# Tuning a minibinder against a bacterial vitellogenin domain-containing protein

Target, a bacterial vitellogenin domain-containing protein (possibly a single domain of it): MYNYISIQPYKIQQNQYIPCQLPQGNRNYTIVDKNKVDHFVSQKEAALPYLTDILIHSNNETQIVETLHIVNSMLDNGVKGIEKMYPVLSRFNNTTSPNIQTYLAGIYRKTQVPDAFGPLIKMLIQNSIRPQTSNFDPNEEIGGAILSYISDRFKNQPQK

Starting minibinder, 94 residues: MKKIFGFLGEDEKERYEEAEAINAILTKANAIIKKKKGKSLIERLEKPSKNPVEEIIEELGNDEEILEEIREEYKGIDPAREKIIERLLELLRS

Modelled complex:
């Protein structure tokens, strides 16, 4: 497996900056170091064991959210194999953290792992019966993920 | 983010309203299913399934009583949300 997953000592580059591809609008997302994201994206599938190890062992919400954000960015850049992380990702299916829920839903939306559909529905319903006081609503991303699963099911072009 | 379902909502506000519509539908369906069948939608989703998306869609789409109860719950409250809910219910019935 990938023994070199410990962080490579960089690059001489001045950490080119590319605007982080955050979703627009009603979502609040943690700002992530663009250079760190690019580093993991450039390693592609080789980074997955390292990121997986973080998700298995971490109890630090900031670290978990950062890692899930990196995984989302890797999906946006075509990195393969992330659907195989579902057993590890499912550890977070019962979280009440809005940030974790949001990024987790993004991963499920993009990987379409069938086993994640039930957990998405459960998260959305349970959030709806709790008082909400956060600056953002994770149900926006969770609902979008659920709709993405349903839409993939209806390939005959439902009317709009 | 890519467009969901091809709904008319192309800006973030309309996508938010689509997500709220699915929230309303699933929340109501969960309550109705528990009342009528003794087990909520959440309780059914906790068991493993090879085709969980298809099973849920068929469960909801094949029970006209549940779909009609949902439609009546939201009729006349908010025209924009009602339109989204009607469209989503139509998709579930297929």

The site was a largely helical surface of the target, where the hydrophobic F117, I121, L124, I125, I146, L147 and F154 lay among polar and charged residues such as K122, S128, E140 and R153. The binder met it mainly with helices 1, 2 and 3, and more lightly with helix 5.

All structures and outcomes here were computed, not measured. Each mutant was made from, and compared with, the working design, meaning the best sequence up to that point.

## 1. R87->E

R87, in binder helix 5, had no lasting contact with the target. After R87->E, the predicted affinity was much higher, and this mutant became the working design.

E87 made no lasting contact either, although the binder moved on the site, so direct contacts did not explain the gain. The charge reversal may have suited the target's basic C-terminal stretch, or changed how the binder's own helices sat together.

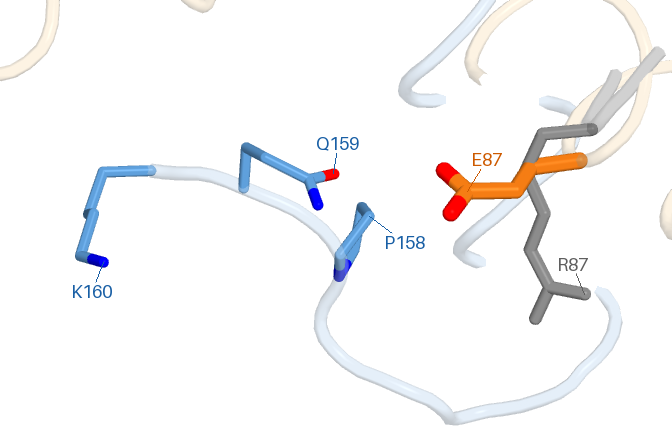
R87->E, with the old side chain in gray, the new one in orange, and target residues P158, Q159 and K160 in blue. Here and below, any dashes link polar atoms that lie close in one sampled model; the text follows the consensus of the predictions, so the two can differ.

## 2. I4->A and L92->M

I4, in the binder's N-terminal loop, had no regular target partner, while L92 in helix 5 grazed target I150. Following these substitutions, predicted binding was sharply reduced, and the pair was dropped.

A4 also lacked a partner, and M92 grazed target F154 instead. The binder shifted, and its E54 stopped packing against target R153. Either substitution might have disturbed the binder's internal packing, but their effects could not be separated.

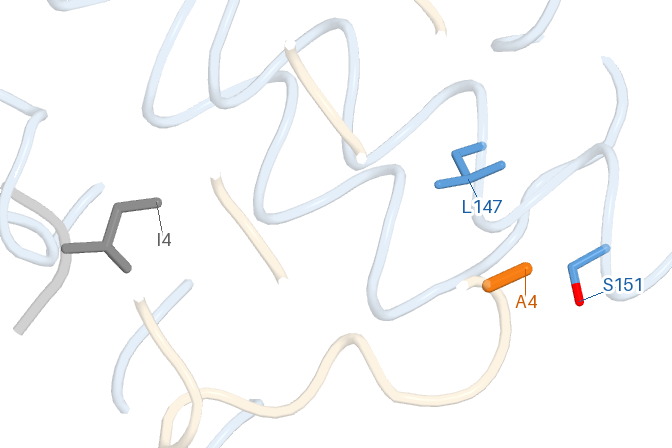
I4->A, with the old binder laid onto the new pose beside target L147 and S151.

## 3. N23->M

N23, in binder helix 1, rested against target L124 and hydrogen-bonded to target S128. Against the working design, N23->M was predicted to be equivalent, and it was not kept.

Methionine lay against target L124, S128 and N139 without the hydrogen bond, and binder L26 lost contact with target L124. The added packing probably just offset these losses.

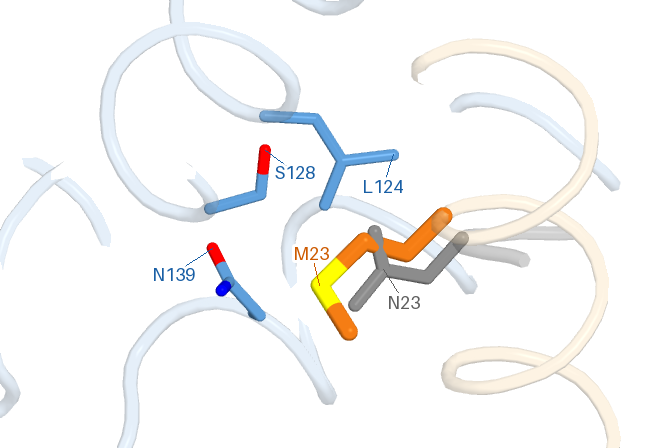
N23->M with target L124, S128 and N139.

## 4. F5->L and N23->S

Binder loop residue F5 had no consistent target contact, and N23 touched target L124 and S128. With F5->L and N23->S, modelled affinity improved, and both entered the working design.

Serine preserved the contact with target L124 and the hydrogen bond to S128, while L5 found no regular partner. The binder resettled, bringing its I57 against target I150. Smaller side chains may have allowed a closer fit, though neither substitution could be credited alone.

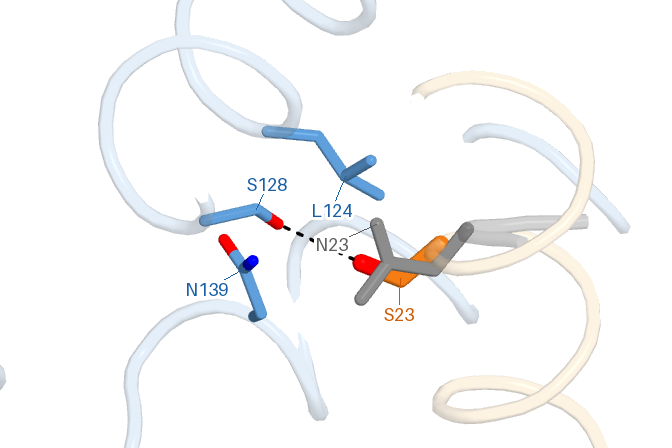
N23->S with target L124, S128 and N139.

## 5. K3->Y and T27->I

The binder's K3, in the loop, had no stable contact, and T27 in helix 1 brushed target I125 and S128. In predicted binding, this mutant was probably indistinguishable from the working design, which stayed unchanged.

Y3 brushed target E141, and I27 settled against target L124 and S128. As the binder moved, its S23 lost the hydrogen bond to target S128 and its L26 parted from target I125. New contacts seemed merely to replace old ones.

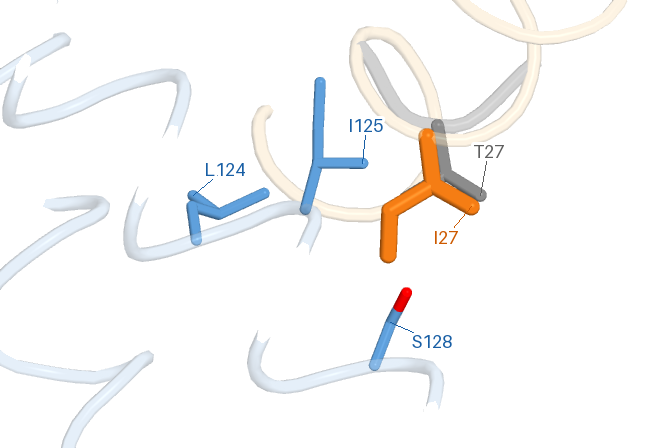
T27->I with target L124, I125 and S128.

## 6. I4->V and I22->L

Binder I4 had no regular partner, whereas I22 in helix 1 sat against target G143 and L147. For predicted binding, the two substitutions were inconsequential, and neither was retained.

V4 remained unengaged. L22 additionally reached target L124 and I146, but the binder shifted: its R15 lost a salt bridge to target E141, and its A19 and L26 left target G143 and I146, respectively. Leucine apparently gained contacts at its neighbours' expense.

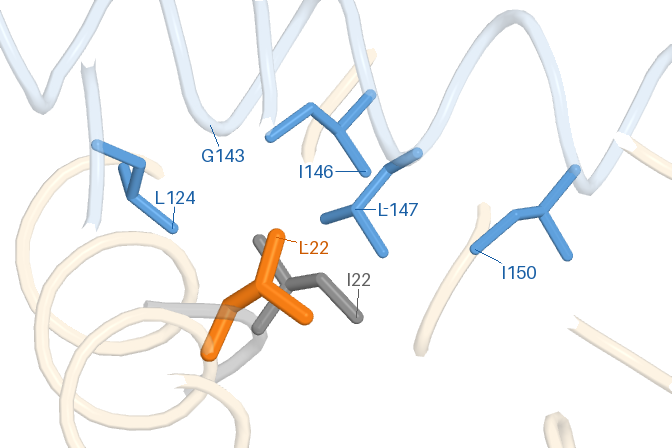
I22->L with target L124, G143, I146, L147 and I150.

## 7. E54->K

E54, in binder helix 3, lay against target R153 and formed a salt bridge with it. After E54->K, the computed affinity was about the same, so glutamate stayed.

K54 made no persistent contact, the binder moved, and the bridge from binder R15 to target E141 also disappeared. These salt bridges probably contributed little overall, as is common where water competes for exposed charges.

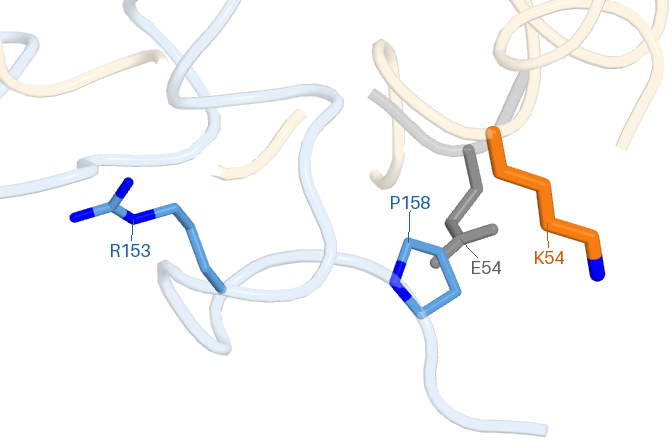
E54->K with target R153 and P158.

## 8. E54->Q

The same binder glutamate, paired with target R153, was next changed to its neutral amide. Following E54->Q, modelled binding was essentially unaltered, and the working design stood.

Q54 hydrogen-bonded to target R153. With negative, neutral and positive side chains faring alike, charge here appeared unimportant.

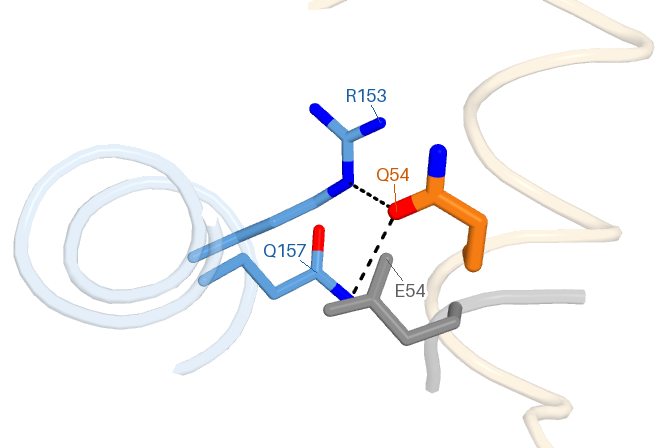
E54->Q with target R153 and Q157.

## 9. Y16->H and I42->G

Y16 in binder helix 1 leaned on target E140, and I42 in helix 2 on target K122 and I125. Compared with the working design, this mutant was predicted to bind far worse, and it was discarded.

It could not be placed reliably on the target, leaving its contacts unknown. Glycine removes a hydrophobic side chain and tends to destabilize helices, which made I42->G the likelier cause, but Y16->H could not be excluded.

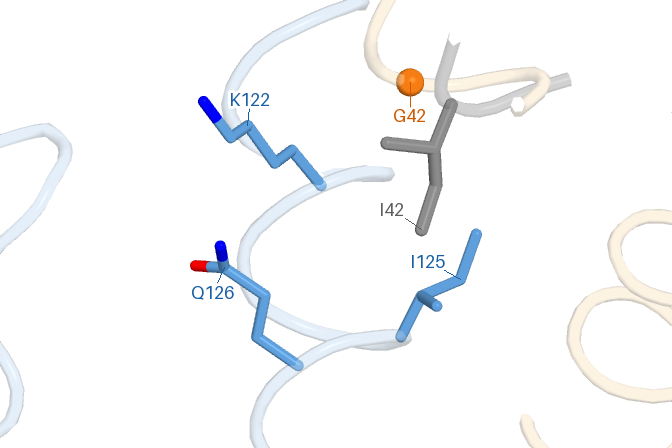
I42->G with target K122, I125 and Q126.

## 10. L26->I

L26, in binder helix 1, nestled among target I121, L124, I125 and I146. With L26->I, predicted affinity worsened, and leucine was retained.

Isoleucine touched the same residues, but the binder shifted, breaking the salt bridge from its E46 to target K122 and separating its I56 from target I121. Isoleucine branches closer to the backbone and probably fitted this hydrophobic patch less comfortably. Equal size did not make the two interchangeable.

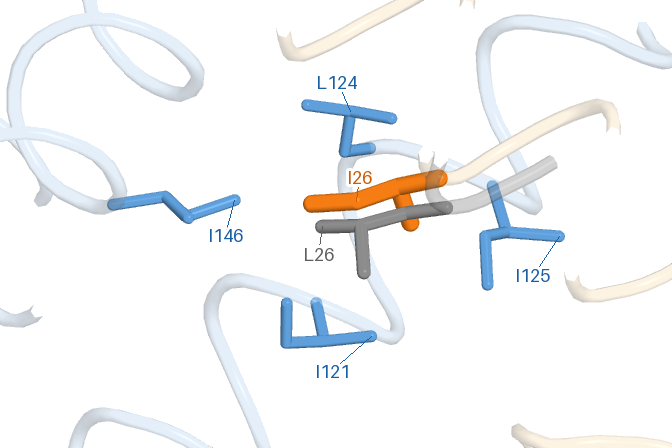
L26->I with target I121, L124, I125 and I146.

## 11. L88->M

L88, in binder helix 5, only just reached target L147. The prediction left L88->M probably indistinguishable from the working design, and it was not adopted.

M88 made fuller contact with target L147. Any benefit may have been offset by the cost of ordering a more flexible side chain.

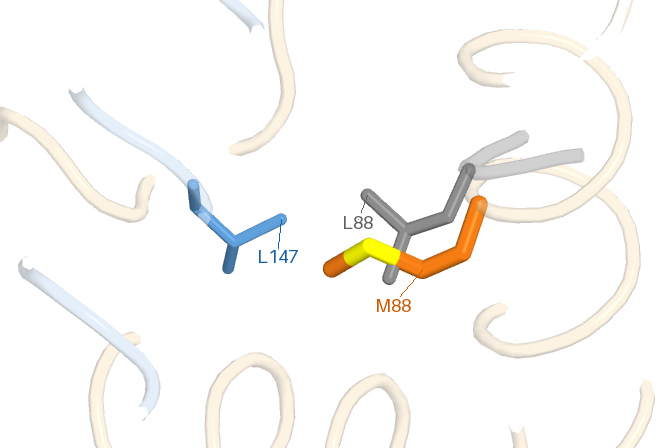
L88->M with target L147.

## 12. K3->H

Binder loop residue K3 had no lasting hold on the target. For modelled binding, K3->H made no appreciable difference, and lysine stayed.

H3 was similarly unengaged, although binder L5 came to rest on target L147. Position 3 seemed tolerant, probably because it lay at the fringe of the interface.

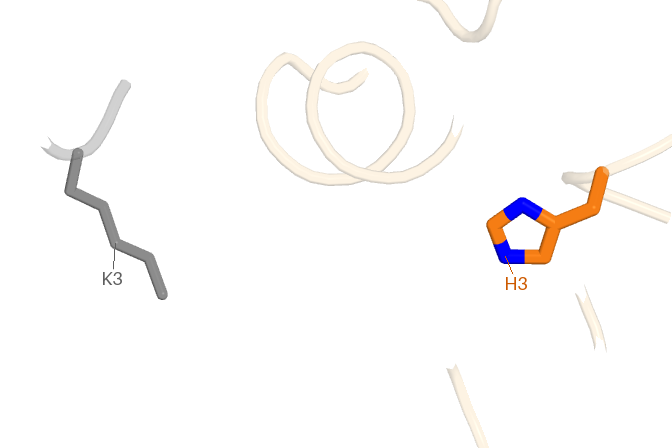
K3->H, with the old binder laid onto the new pose and no target residue close enough to draw.

## 13. I4->L and L88->R

Binder I4 lacked a regular partner, and L88 lightly touched target L147. After I4->L and L88->R, the expected affinity was much lower, and both were rejected.

No dependable binding arrangement emerged. Position 88 had tolerated methionine, so placing a charge beside the target's hydrophobic L147 was a plausible cause. A contribution from I4->L remained possible.

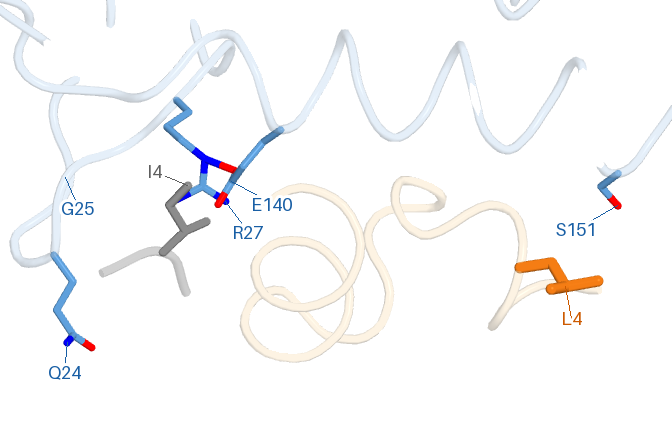
I4->L, with the mutant laid onto the earlier design's pose beside target Q24, G25, R27, E140 and S151.

## 14. Y16->R

Binder Y16 lay against target E140. Following Y16->R, predicted binding was practically unaltered, and tyrosine was kept.

R16 also lay against target E140, without forming a salt bridge, and binder P52 gained contact with target F117. Arginine's long side chain probably stood in for the ring, with no evident reward for its complementary charge.

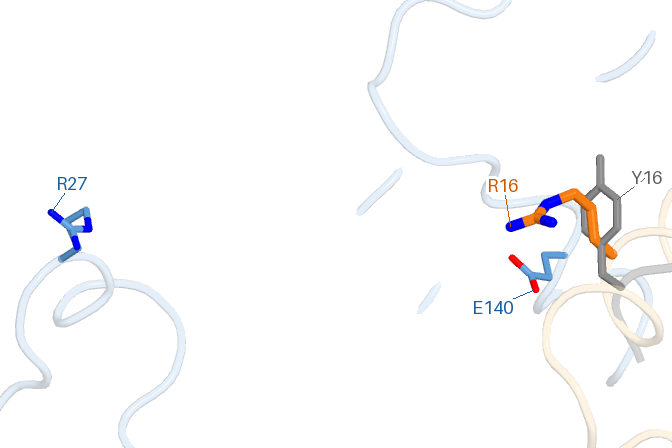
Y16->R with target R27 and E140.

## 15. V53->F and L92->F

V53 in binder helix 3 sat against target F117, and L92 skimmed target I150. Relative to the working design, this mutant's computed binding was worse, and it was set aside.

F53 spread across target F117, I150 and R153, while F92 still only skimmed I150. The binder moved, and its I57 lost packing with target I150 and R153, as did its E54 with R153. The ring at 53 may have crowded out its neighbours, though L92->F could also have mattered.

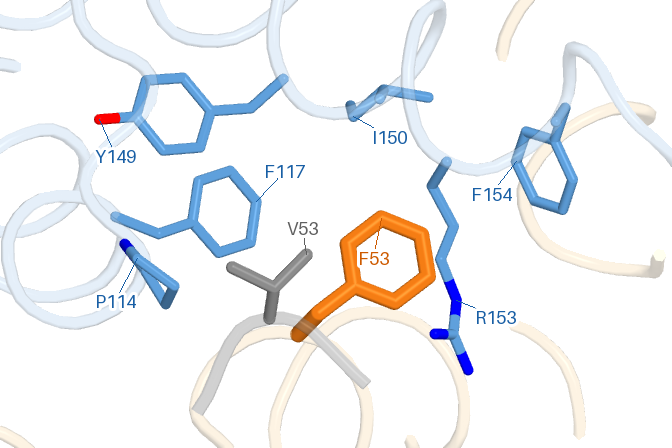
V53->F with target P114, F117, Y149, I150, R153 and F154.

## 16. K2->H

K2, in the binder's N-terminal loop, had no consistent target contact. With K2->H, predicted affinity was maintained, and the substitution was not carried forward.

H2 found no partner either, while binder P52 gained contact with target P114. Position 2 probably had little part in the interface.

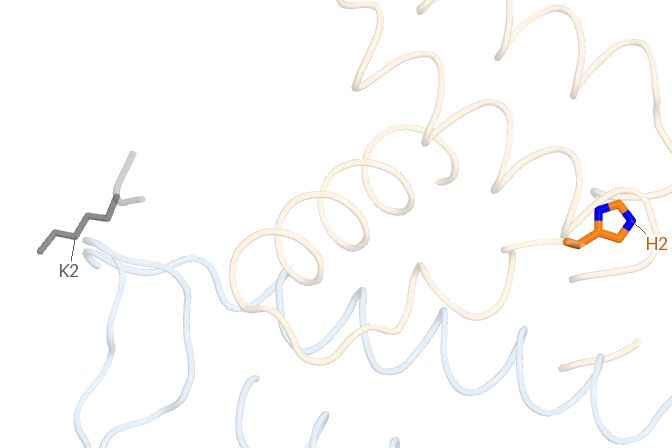
K2->H, with the old binder laid onto the new pose and no target residue near enough to show.

## 17. L45->A

L45, in binder helix 2, pressed against target G118 and I121. By prediction, L45->A probably bound more tightly than the working design, and it took that design's place.

A45 kept only the contact with target G118. Binder F7, E46 and P52 gained packing against target G144, K122 and P114, respectively, while binder A19, L26 and E54 lost theirs against target G143, I121 and R153. Glycine leaves a helix surface open to close approach, so a small alanine opposite it may have let the binder seat better.

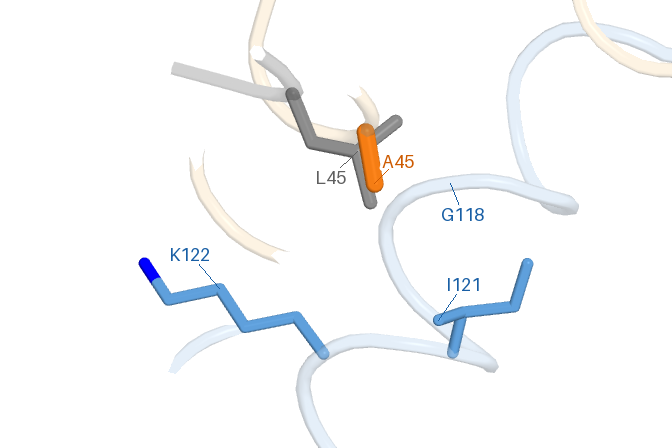
L45->A with target G118, I121 and K122.

## 18. E18->Y

E18, in binder helix 1, made glancing contact with target L147. For predicted binding, E18->Y was inconsequential, and it was left out.

Y18 likewise only grazed target L147, and binder F7 lost contact with target G144. The ring apparently added little useful packing.

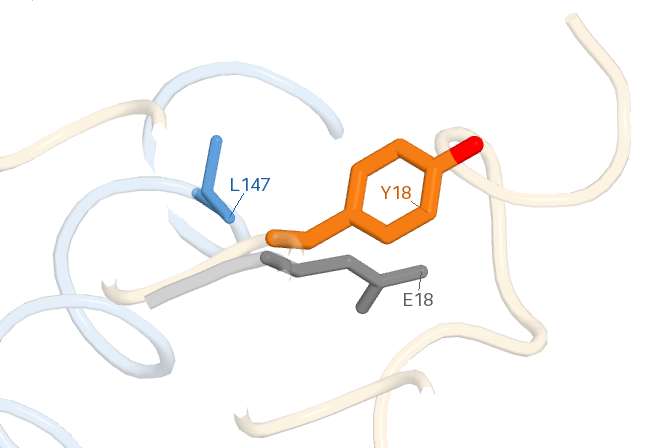
E18->Y with target L147.

## The final design and what the target wants

The best design overall was mutant 17, carrying F5->L, N23->S, L45->A and R87->E. It was predicted to bind far better than the starting sequence, with a confidently modelled interface.

Final sequence: MKKILGFLGEDEKERYEEAEAISAILTKANAIIKKKKGKSLIERAEKPSKNPVEEIIEELGNDEEILEEIREEYKGIDPAREKIIEELLELLRS

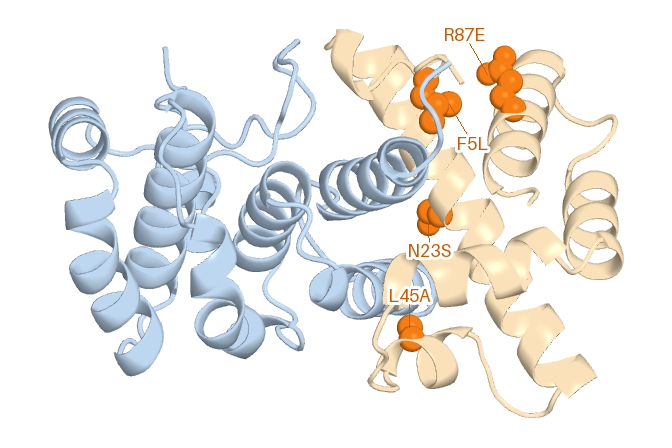
The final complex, with the target in pale blue, the binder in pale orange, and side chains that differ from the start as orange spheres.

The predictions favored an aliphatic face fitted to the target's hydrophobic helices. Binder I22 covered target G143 and L147, L26 met target L124, I125 and I146, and I42 met target K122 and I125. Binder V53, I56 and I57 surrounded target F117, while L91 reached target I150 and F154. Around this core, binder R15 formed salt bridges with target E140 and E141, and binder E46 with target K122.

At individual binder positions, the predictions favored leucine over isoleucine at 26, alanine over leucine at 45 and, strongly, glutamate over arginine at 87, despite its lack of direct contact. Serine at 23, hydrogen-bonded to target S128, was favored together with leucine at 5. Binder positions 2, 3, 16, 18 and 54 tolerated the single substitutions tried without benefiting.

On the less certain evidence of paired substitutions, the predictions argued against glycine at 42, arginine at 88 and an aromatic ring at 53, and for caution at 4 and 92. Overall, they favored side chains that let the whole helical face settle on the target over larger ones that added contacts at their neighbours' expense.